The starting design is an antibody Fv set against a fibronectin type-III domain-containing protein from Ruminococcus. All structures and binding changes described here are computed predictions, not experimental observations.

Target: MKNNFKKATVSGISNKSYTGKNITQSITVKYNGKTLKNGTDYTVSYSSNKKIGTATVKIAGKGSYTGTITKTFKINPAKQEIQKLTAKSKAFFVDWAQKGSASGYEIQYATNSKFTSAKKVTITSNKTDKTTVSKLSGKKKYYVRVRSYTTVKGTKYYGAWSASKSVTTKK

Starting design: VH: EVQLQQSGAELVRAGSSVKMSCKASGYTFTKGSMNWVKQRPGQGLEWIGYISPSDGYTKYNEKFKGKTTLTVDKSSSTAYMQLRSLTSEDSAVYFCARYYYYYDEPRESYWGQGTTLTVSS VL: DIQMTQTTSSLSASLGDRVTISCRASQDTEDFLNWYQQKPDGTVSLLIYYTSKLKSGVPSRFSGSGSGTDYSLTISNLEQEDIATYFCQQDYSSPYTFGGGTKLEIK

The two are predicted to dock like this:
């Protein structure tokens, strides 16, 4: 009779950044090693796939296949940009892009380019687009990155990190 | 070499709209921001706003909200400014100016040559 | 909004002179203060950013100083090409406002 589509594997779904438009993805569906065809062996539909939050992908068996697989992906805020990064005495000043869709921002800094054991500052107002991070070592190189976050029904969705920048504090 | 080439002078009727361009060359268009500045004769420089070409983010001087719209076309490395509901107070030279990051030091690198707008009644 | 004031609207000096142009902000700008030169043909270029950092390619006879609300541009050994109008600008807080300009003439 019909094959159990729930035994298929689905790949190619990843988290995406907000674009202001509905987001769809190119997926691969395999059943017992055979690559299935969209429109012939299954159909694909999306819901909640525009706003920042969790989108749903419904993949339904068709023809020789019966059953449905549901997958999700996140739509996250857009990538951040550091606009100013300036040394101060045992401190640095950072200014980033204000995003109307953000709930707030996260600044990370570390003394290494991999951000191992990084410290963070959380900004809870989307209207705040600059801060001074103080009480640091003098004459010390710090690596800095910033991201937006948006809270939807108690869940935080983090945007991509800005390009990492470095600054050496003053004594 | 970095160049910002602005569109030619405009003569337009009051009440209409105008859209001027700023074509960038000699750098990666998506790095930094494109700022716009107004200069009326005998009055200094006024900052209008900026647009980030990488994601289209805009920030406006409140005075120009509703008056102006900033856009970019990444495929042509061109920034645009539209002014609507023109009055004689909009008659000015308008500059685009690139804001450039280089590691620990942000820099504004270059200004366009300016576009003269004359609004006739 | 932060208001930027250049009280001297024009200034005459001789070739080889040292001149200082002042700029005052209505609020602390945290050293985010730039200086621009506008040549008589209308061309605008950045000279100094972050109070005292010289843009690449700008002659070392230009220097900037100040802090808080009071800032200065100094031009030493004036040359003919320094005939221009000089503007300060703060870029600490939007809107990024300019001073009214100081026109420099060589007598």
């Amino acid at each position: 009779m019909k094959n159990n589509f729930k035994k298929a594997t689905v790949s190619g779904i990843s988290n995406k950044s907000y674009t202001g438009k509905n987001i769809t993805q190119s997926i691969t569906v395999k059943y017992n090693g055979k690559t299935l065809k969209n429109g012939t062996d299954y159909t694909v539909s999306y819901s909640s796939n525009k706003k920042i939050g969790t989108a749903t992908v419904k993949i339904a068996g068709k023809g020789s296949y019966t059953g449905t697989i549901t997958k999700t992906f996140k739509i996250n805020p857009a990538k951040q940009e550091i606009q100013k990064l300036t040394a101060k005495s045992k401190a640095f000043f950072v200014d980033w892009a204000q995003k109307g869709s953000a709930s707030g921002y996260e600044i990370q800094y570390a003394t290494n380019s991999k951000f191992t054991s990084a410290k963070k500052v959380t900004i809870t107002s989307n209207k705040t687009d600059k801060t001074t991070v103080s009480k640091l070592s003098g004459k010390k190189k710090y690596y800095v990155r910033v991201r937006s976050y948006t809270t939807v029904k108690g869940t935080k969705y983090y945007g991509a990190w800005s390009a990492s920048k470095s600054v050496t504090t003053k004594k | 070499e970095v160049q910002l080439q602005q569109s030619g002078a405009e003569l337009v009727r009051a009440g209409s709209s105008v859209k001027m361009s700023c074509k960038a060359s000699g750098y990666t268009f998506t790095k930094g921001s494109m700022n716009w500045v107004k200069q009326r004769p005998g009055q200094g420089l006024e900052w209008i706003g900026y647009i980030s070409p990488s994601d289209g983010y805009t920030k406006y001087n409140e005075k120009f909200k509703g008056k102006t719209t900033l856009t970019v076309d990444k495929s042509s490395s061109t920034a645009y400014m539209q002014l609507r509901s023109l009055t004689s107070e909009d008659s000015a030279v308008y500059f685009c100016a690139r804001y450039y990051y280089y590691y620990d030091e942000p820099r504004e690198s270059y200004w366009g040559q300016g576009t003269t707008l004359t609004v006739s009644s | 909004d932060i208001q930027m004031t250049q009280t001297t609207s024009s200034l005459s000096a001789s070739l080889g002179d040292r001149v200082t142009i002042s700029c005052r902000a209505s609020q602390d700008t945290e050293d985010f203060l730039n200086w621009y030169q506008q040549k008589p043909d209308g061309t605008v270029s950045l000279l100094i950013y972050y109070t005292s950092k010289l843009k690449s390619g700008v002659p070392s006879r230009f220097s900037g100083s100040g802090s808080g609300t009071d800032y200065s541009l100094t031009i030493s050994n004036l040359e003919q090409e320094d005939i221009a109008t000089y503007f300060c600008q703060q870029d600490y807080s939007s809107p990024y406002t300019f001073g009214g300009g100081t026109k420099l003439e060589i007598k």

Heavy and light chain residues carry the prefixes H: and L: and are numbered sequentially along each chain; unprefixed residues belong to the target. CDR-H2 meets the target loop from Ala97 to Lys99, where H:Asp55 forms a salt bridge with Lys99. CDR-H3 and the light chain cover strands bearing Gln83, Lys84, Thr86, Lys88, Phe93 and Lys130. Each mutant is built on the current lead, the best design so far, and compared with it.

The first swap, H:S33K, replaces a CDR-H1 serine with no steady target contact. Its predicted effect is favorable for binding. The lysine forms a salt bridge with Glu81 and lies against Gln83, although H:Lys59 loses its hydrogen bond to Gln98. A long, positive side chain probably reaches an acid that serine cannot. This mutant becomes the current lead.

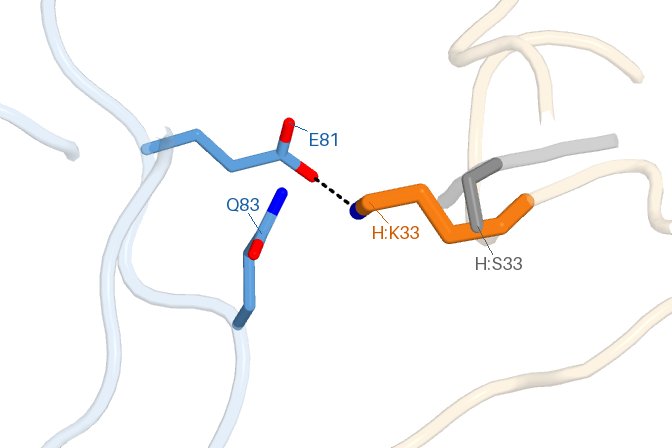
H:S33K with Glu81 and Gln83, showing the old side chain in gray, the new in orange and target residues in blue. Only one of the repeated predictions is pictured each time, with dashes for its possible hydrogen bonds; the text follows the consensus of the predictions, so the two can differ.

L:S93V changes a CDR-L3 serine that only grazes Lys130. In the model it greatly weakens binding. The complex cannot be placed reliably, and so faint an original contact does not explain why.

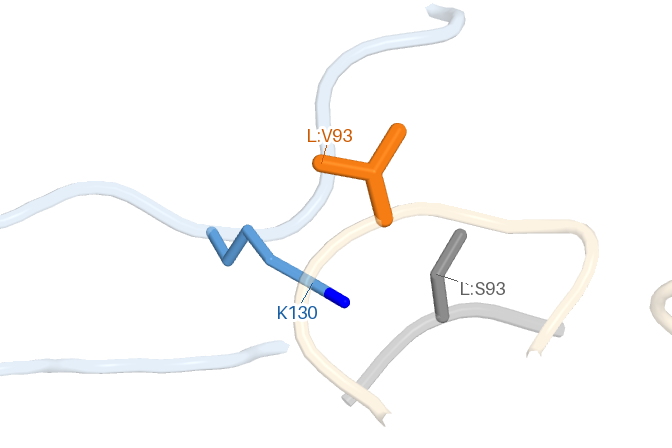
L:S93V with Lys130.

The next mutant combines H:Y50L, H:S52P and L:Y50V. H:Tyr50 hydrogen-bonds to Gln83, H:Ser52 brushes Glu81, and L:Tyr50 rests on Thr86. Introduced into the current lead, the swaps produce a predicted loss in binding. None of the new residues holds a contact, the binder shifts, and H:Lys33 parts from Glu81 and Gln83. Shorter aliphatic side chains probably cannot stand in for the tyrosines, though no swap can be blamed individually.

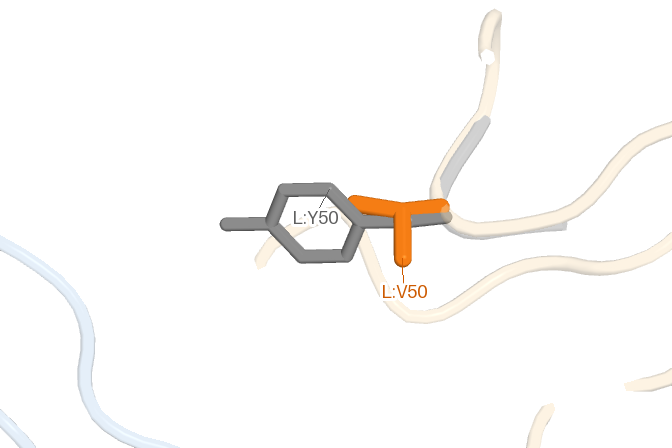
L:Y50V, with the old binder laid onto the new pose and no target residue close enough to draw.

L:Y92G removes a CDR-L3 ring that lies against Phe93 and Lys130. This mutant should bind far less avidly than the current lead, and it yields no dependable pose. Glycine offers nothing to cover the target's phenyl ring or the lysine's hydrocarbon stem, and may also loosen the loop.

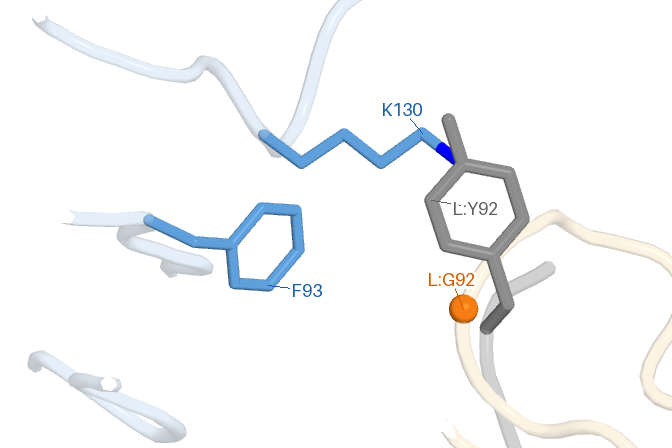
L:Y92G with Phe93 and Lys130.

L:Y92L alters the same tyrosine, alongside H:S52T, at the serine near Glu81, and H:Y57K, at a ring that contacts Ala97 and Lys99 and hydrogen-bonds to the Gln98 backbone. The computed effect is strongly unfavorable, again without a trustworthy pose. Losing aromatic rings in separate parts of the interface is a plausible cause, but their shares cannot be separated.

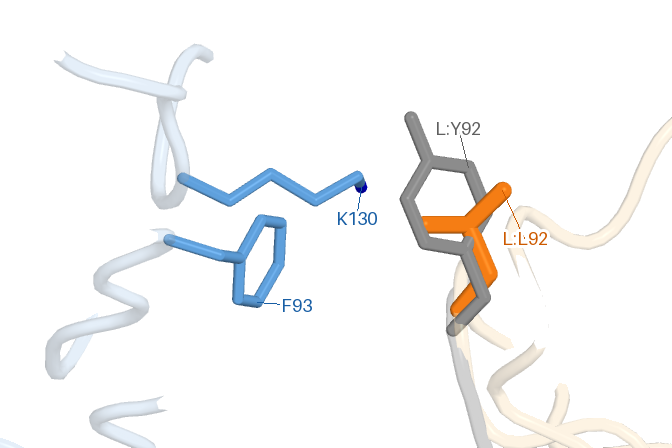
L:Y92L with Phe93 and Lys130, the mutant laid onto the earlier design's pose.

H:K31S, H:S52R and H:Y57F change a lysine with no steady contact, the serine beside Glu81, and the tyrosine on the Ala97 to Lys99 loop. Together they are predicted to strengthen binding. H:Arg52 now hydrogen-bonds to the Gln98 backbone, despite the like charge of nearby Lys99. H:Phe57 leans on Gln98, H:Lys59 regains its bond to that residue, and H:Ser31 makes no lasting contact. The grip around Gln98 appears to outweigh what is lost, namely the H:Lys33 contacts and the bond from H:Tyr50 to Gln83. All three swaps pass into the current lead.

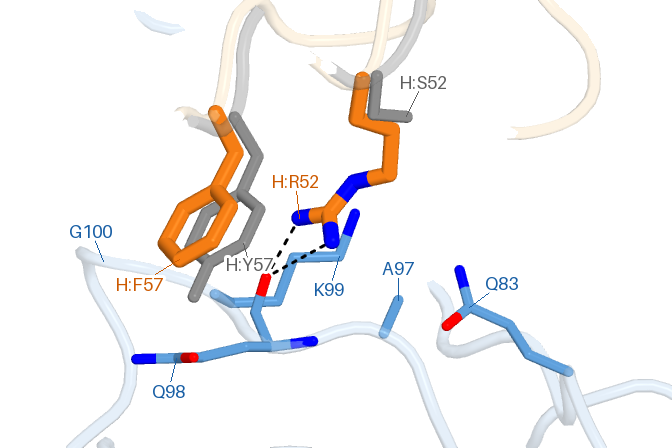
H:Y57F and H:S52R with Gln83, Ala97, Gln98, Lys99 and Gly100, the old binder laid onto the new pose.

Another mutant joins H:Y101W, H:D104T and L:E30M. H:Tyr101 sits on Lys84, H:Asp104 has no stable partner, and L:Glu30 holds Lys88 by a salt bridge and a backbone hydrogen bond. In the current lead, these swaps produce a modelled gain in binding. The larger tryptophan spans Lys84 and Thr86, while the threonine lightly meets Leu85 and Ser166. The methionine keeps the backbone bond and lies along Lys88. Broader nonpolar contact may more than repay the lost ion pair, although the credit belongs to the set, which is carried forward whole.

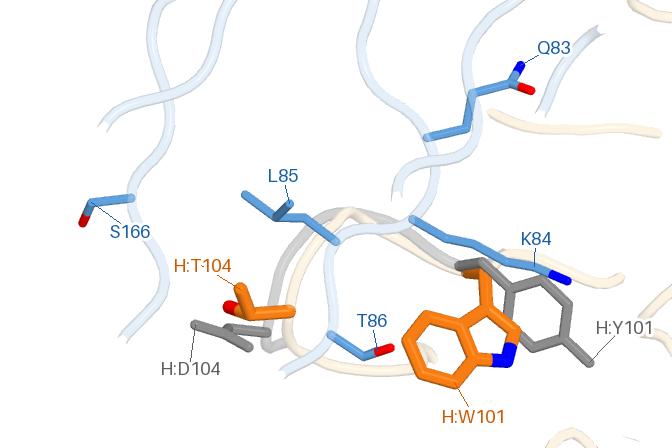
H:Y101W and H:D104T with Gln83, Lys84, Leu85, Thr86 and Ser166.

H:Y102R, H:P106W and H:S109N all fall in CDR-H3, where the tyrosine skims Gln83 and the other two have no steady contact. The mutant should bind about as avidly as the current lead. Arginine likewise only skims Gln83, and the other new residues find no partner, so the swaps are not retained.

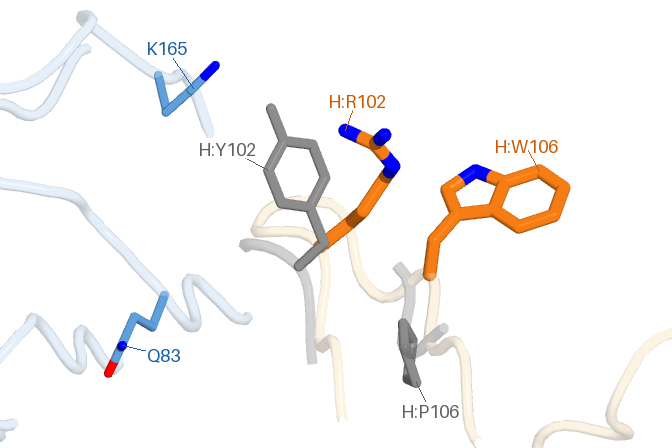
H:Y102R and H:P106W with Gln83 and Lys165.

H:Y102R is then tested alone, at the same marginal contact with Gln83. Its predicted effect is neutral. The contact stays marginal, suggesting that this position contributes little with either side chain, and the tyrosine stays.

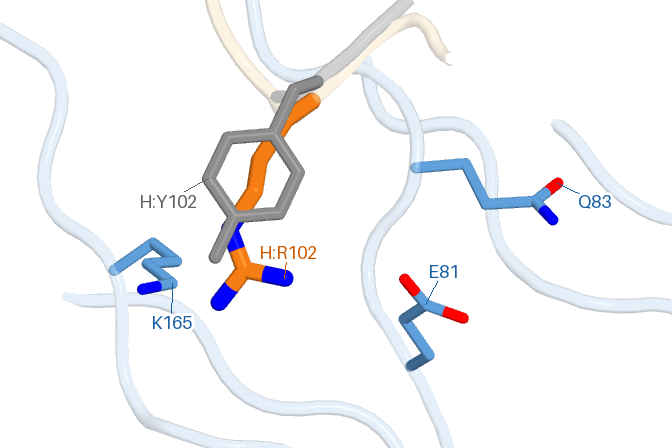
H:Y102R with Glu81, Gln83 and Lys165.

H:Y103R changes the neighboring tyrosine, which makes a backbone-to-backbone hydrogen bond with Leu85 and rests its ring on Lys165. The swap is computed to weaken binding. The backbone bond disappears, and arginine hardly reaches Lys165. The ring probably helps seat the loop against the strand, whereas a positive side chain is a poor partner for lysine.

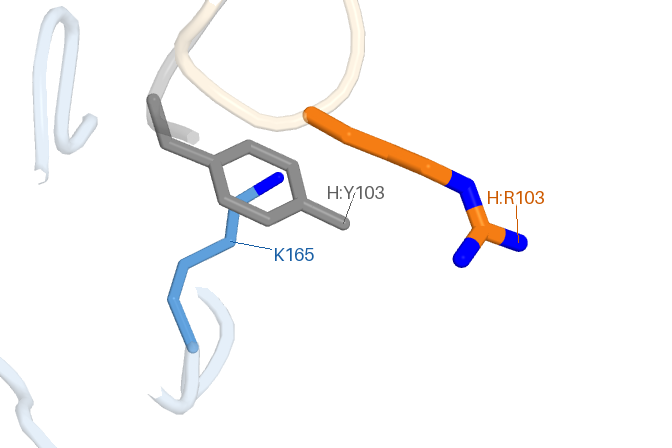
H:Y103R with Lys165, the old binder laid onto the new pose.

H:G56D, H:S109N and L:T29V each replace a residue lacking steady contact with the target. They produce no appreciable net change in predicted binding. Their replacements make no lasting contact either, and the current lead stands.

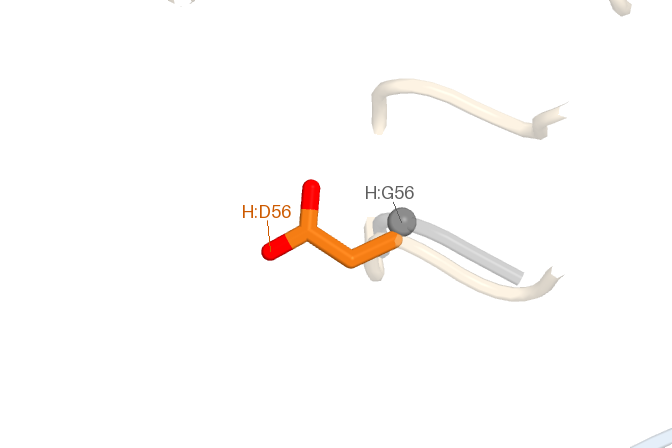
H:G56D, with no target residue close enough to draw.

L:F32H alters a CDR-L1 ring nestled among Lys84, Thr86 and Phe93. The mutant should bind much less avidly than the current lead. Histidine keeps only the Phe93 contact, and a new hydrogen bond from L:Tyr50 to the Ala87 backbone does not compensate. The smaller, more polar ring seems unable to fill this site.

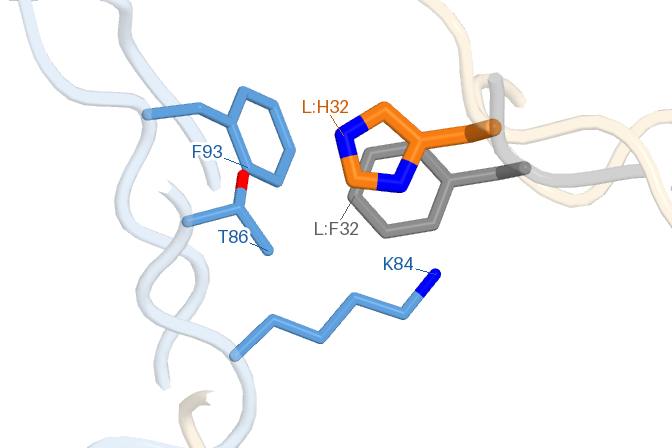
L:F32H with Lys84, Thr86 and Phe93.

L:F32Y revisits that site together with H:Y103W, at the tyrosine engaging Leu85 and Lys165, and H:T104D, which restores aspartate near Leu85 and Ser166. The modelled effect is highly unfavorable. L:Tyr32 still meets Lys84 and Phe93 and now hydrogen-bonds to Thr86, while H:Lys33 gains a bond to Gln83. However, H:Trp103 loses the backbone bond and the Lys165 contact, and H:Asp104 has no partner. Disruption of CDR-H3 could account for the loss, so the added hydroxyl on L:Tyr32 cannot be judged separately.

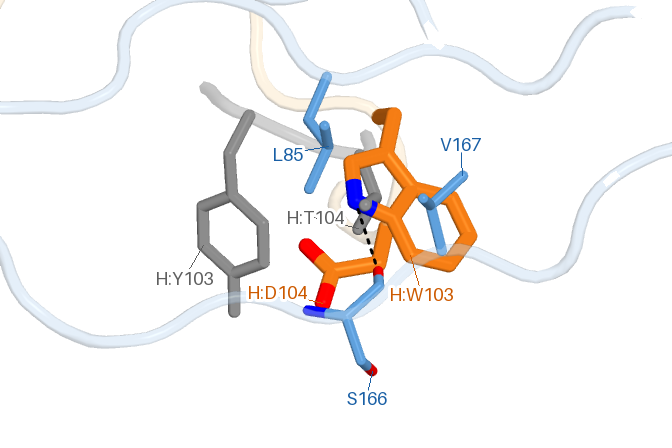
H:Y103W and H:T104D with Leu85, Ser166 and Val167, the old binder laid onto the new pose.

H:F57L, H:Y100L and L:F32W replace the ring on Gln98, a tyrosine without steady contact, and the ring among Lys84, Thr86 and Phe93. The combination is predicted to weaken binding sharply, and no credible pose emerges. Tryptophan may crowd its site, or the leucines may give too little support, but there are no contacts to decide between these readings.

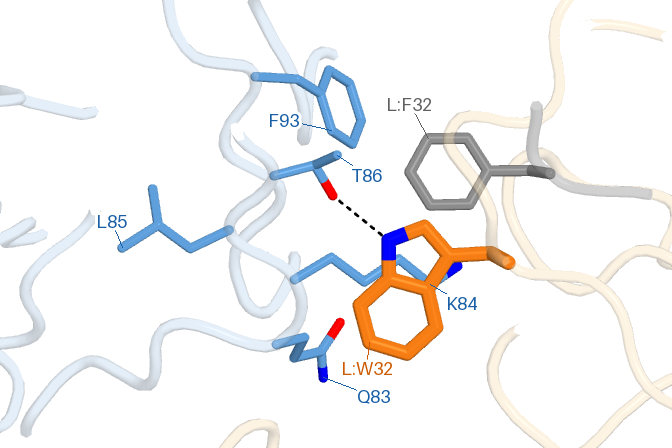
L:F32W with Gln83, Lys84, Leu85, Thr86 and Phe93.

H:F57H, H:K59T and L:Y50L change the ring lying on Gln98, the lysine hydrogen-bonded to it, and the tyrosine on Thr86. Introduced together, they produce a large computed loss in binding. Histidine still lies on Gln98, but threonine loses the hydrogen bond and leucine only just reaches Thr86. Shortening side chains in both chains probably loosens the fit.

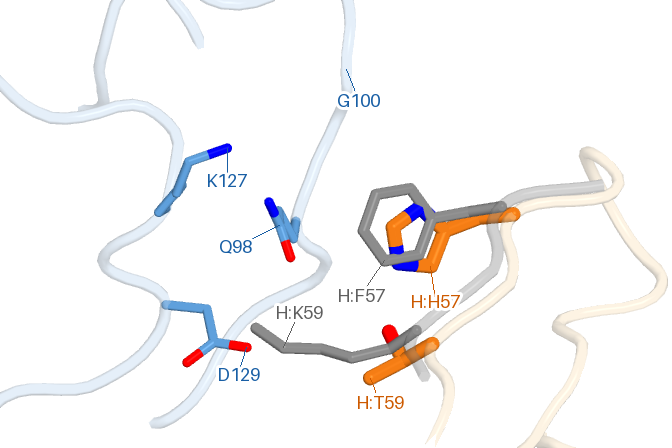
H:F57H and H:K59T with Gln98, Gly100, Lys127 and Asp129.

L:F32P puts proline in place of the phenylalanine contacting Lys84, Thr86 and Phe93. This mutant should bind far less avidly than the current lead, and the model cannot settle on a pose. As with histidine, a smaller residue probably leaves the site underfilled, and proline may also distort the loop.

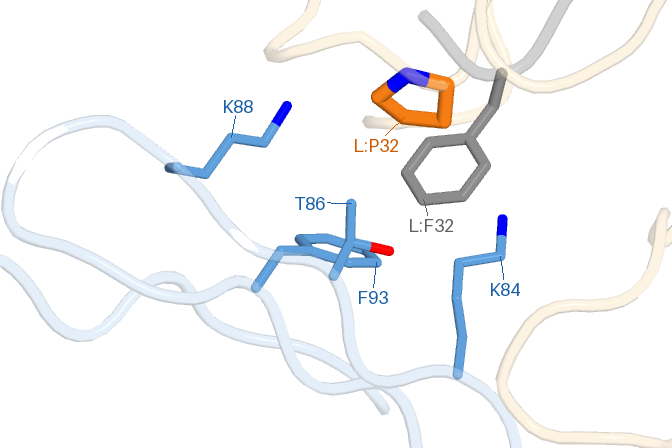
L:F32P with Lys84, Thr86, Lys88 and Phe93.

The best design overall therefore carries H:K31S, H:S33K, H:S52R, H:Y57F, H:Y101W, H:D104T and L:E30M. It is predicted to bind far better than the starting design, with moderate confidence in the modelled interface.

Final design: VH: EVQLQQSGAELVRAGSSVKMSCKASGYTFTSGKMNWVKQRPGQGLEWIGYIRPSDGFTKYNEKFKGKTTLTVDKSSSTAYMQLRSLTSEDSAVYFCARYYWYYTEPRESYWGQGTTLTVSS VL: DIQMTQTTSSLSASLGDRVTISCRASQDTMDFLNWYQQKPDGTVSLLIYYTSKLKSGVPSRFSGSGSGTDYSLTISNLEQEDIATYFCQQDYSSPYTFGGGTKLEIK

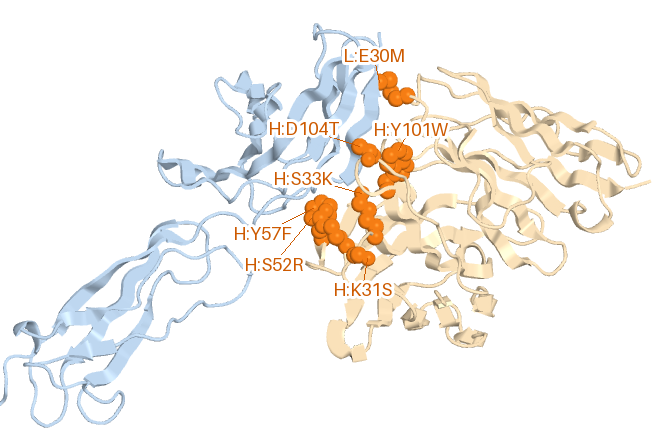
The final complex, with the target pale blue, the binder pale orange and side chains that differ from the start as orange spheres.

For this target, the predictions favor aromatic side chains laid across the strands and the stems of their lysines. Single swaps give the clearest support to L:Phe32 among Lys84, Thr86 and Phe93, L:Tyr92 on Phe93 and Lys130, and H:Tyr103 on Lys165, with its backbone bonded to Leu85. Combined swaps suggest a broad ring at H:101 over Lys84 and Thr86, and tyrosine at L:50 on Thr86. Around Gln98, the favored arrangement is a ring at H:57 with long hydrogen-bond donors at H:52 and H:59. Acids complete the final interface, H:Asp55 pairing with Lys99 and L:Asp31 with Lys88, along which L:Met30 also lies.

The predictions disfavor shrinking the contacting rings, replacing H:Tyr103 with arginine, and putting valine in place of L:Ser93. Nor is a larger ring automatically better, since the mutants with tryptophan at H:103 or L:32 both fare poorly, albeit with other swaps present. Swaps that create no new contact, as at H:102, offer no predicted gain.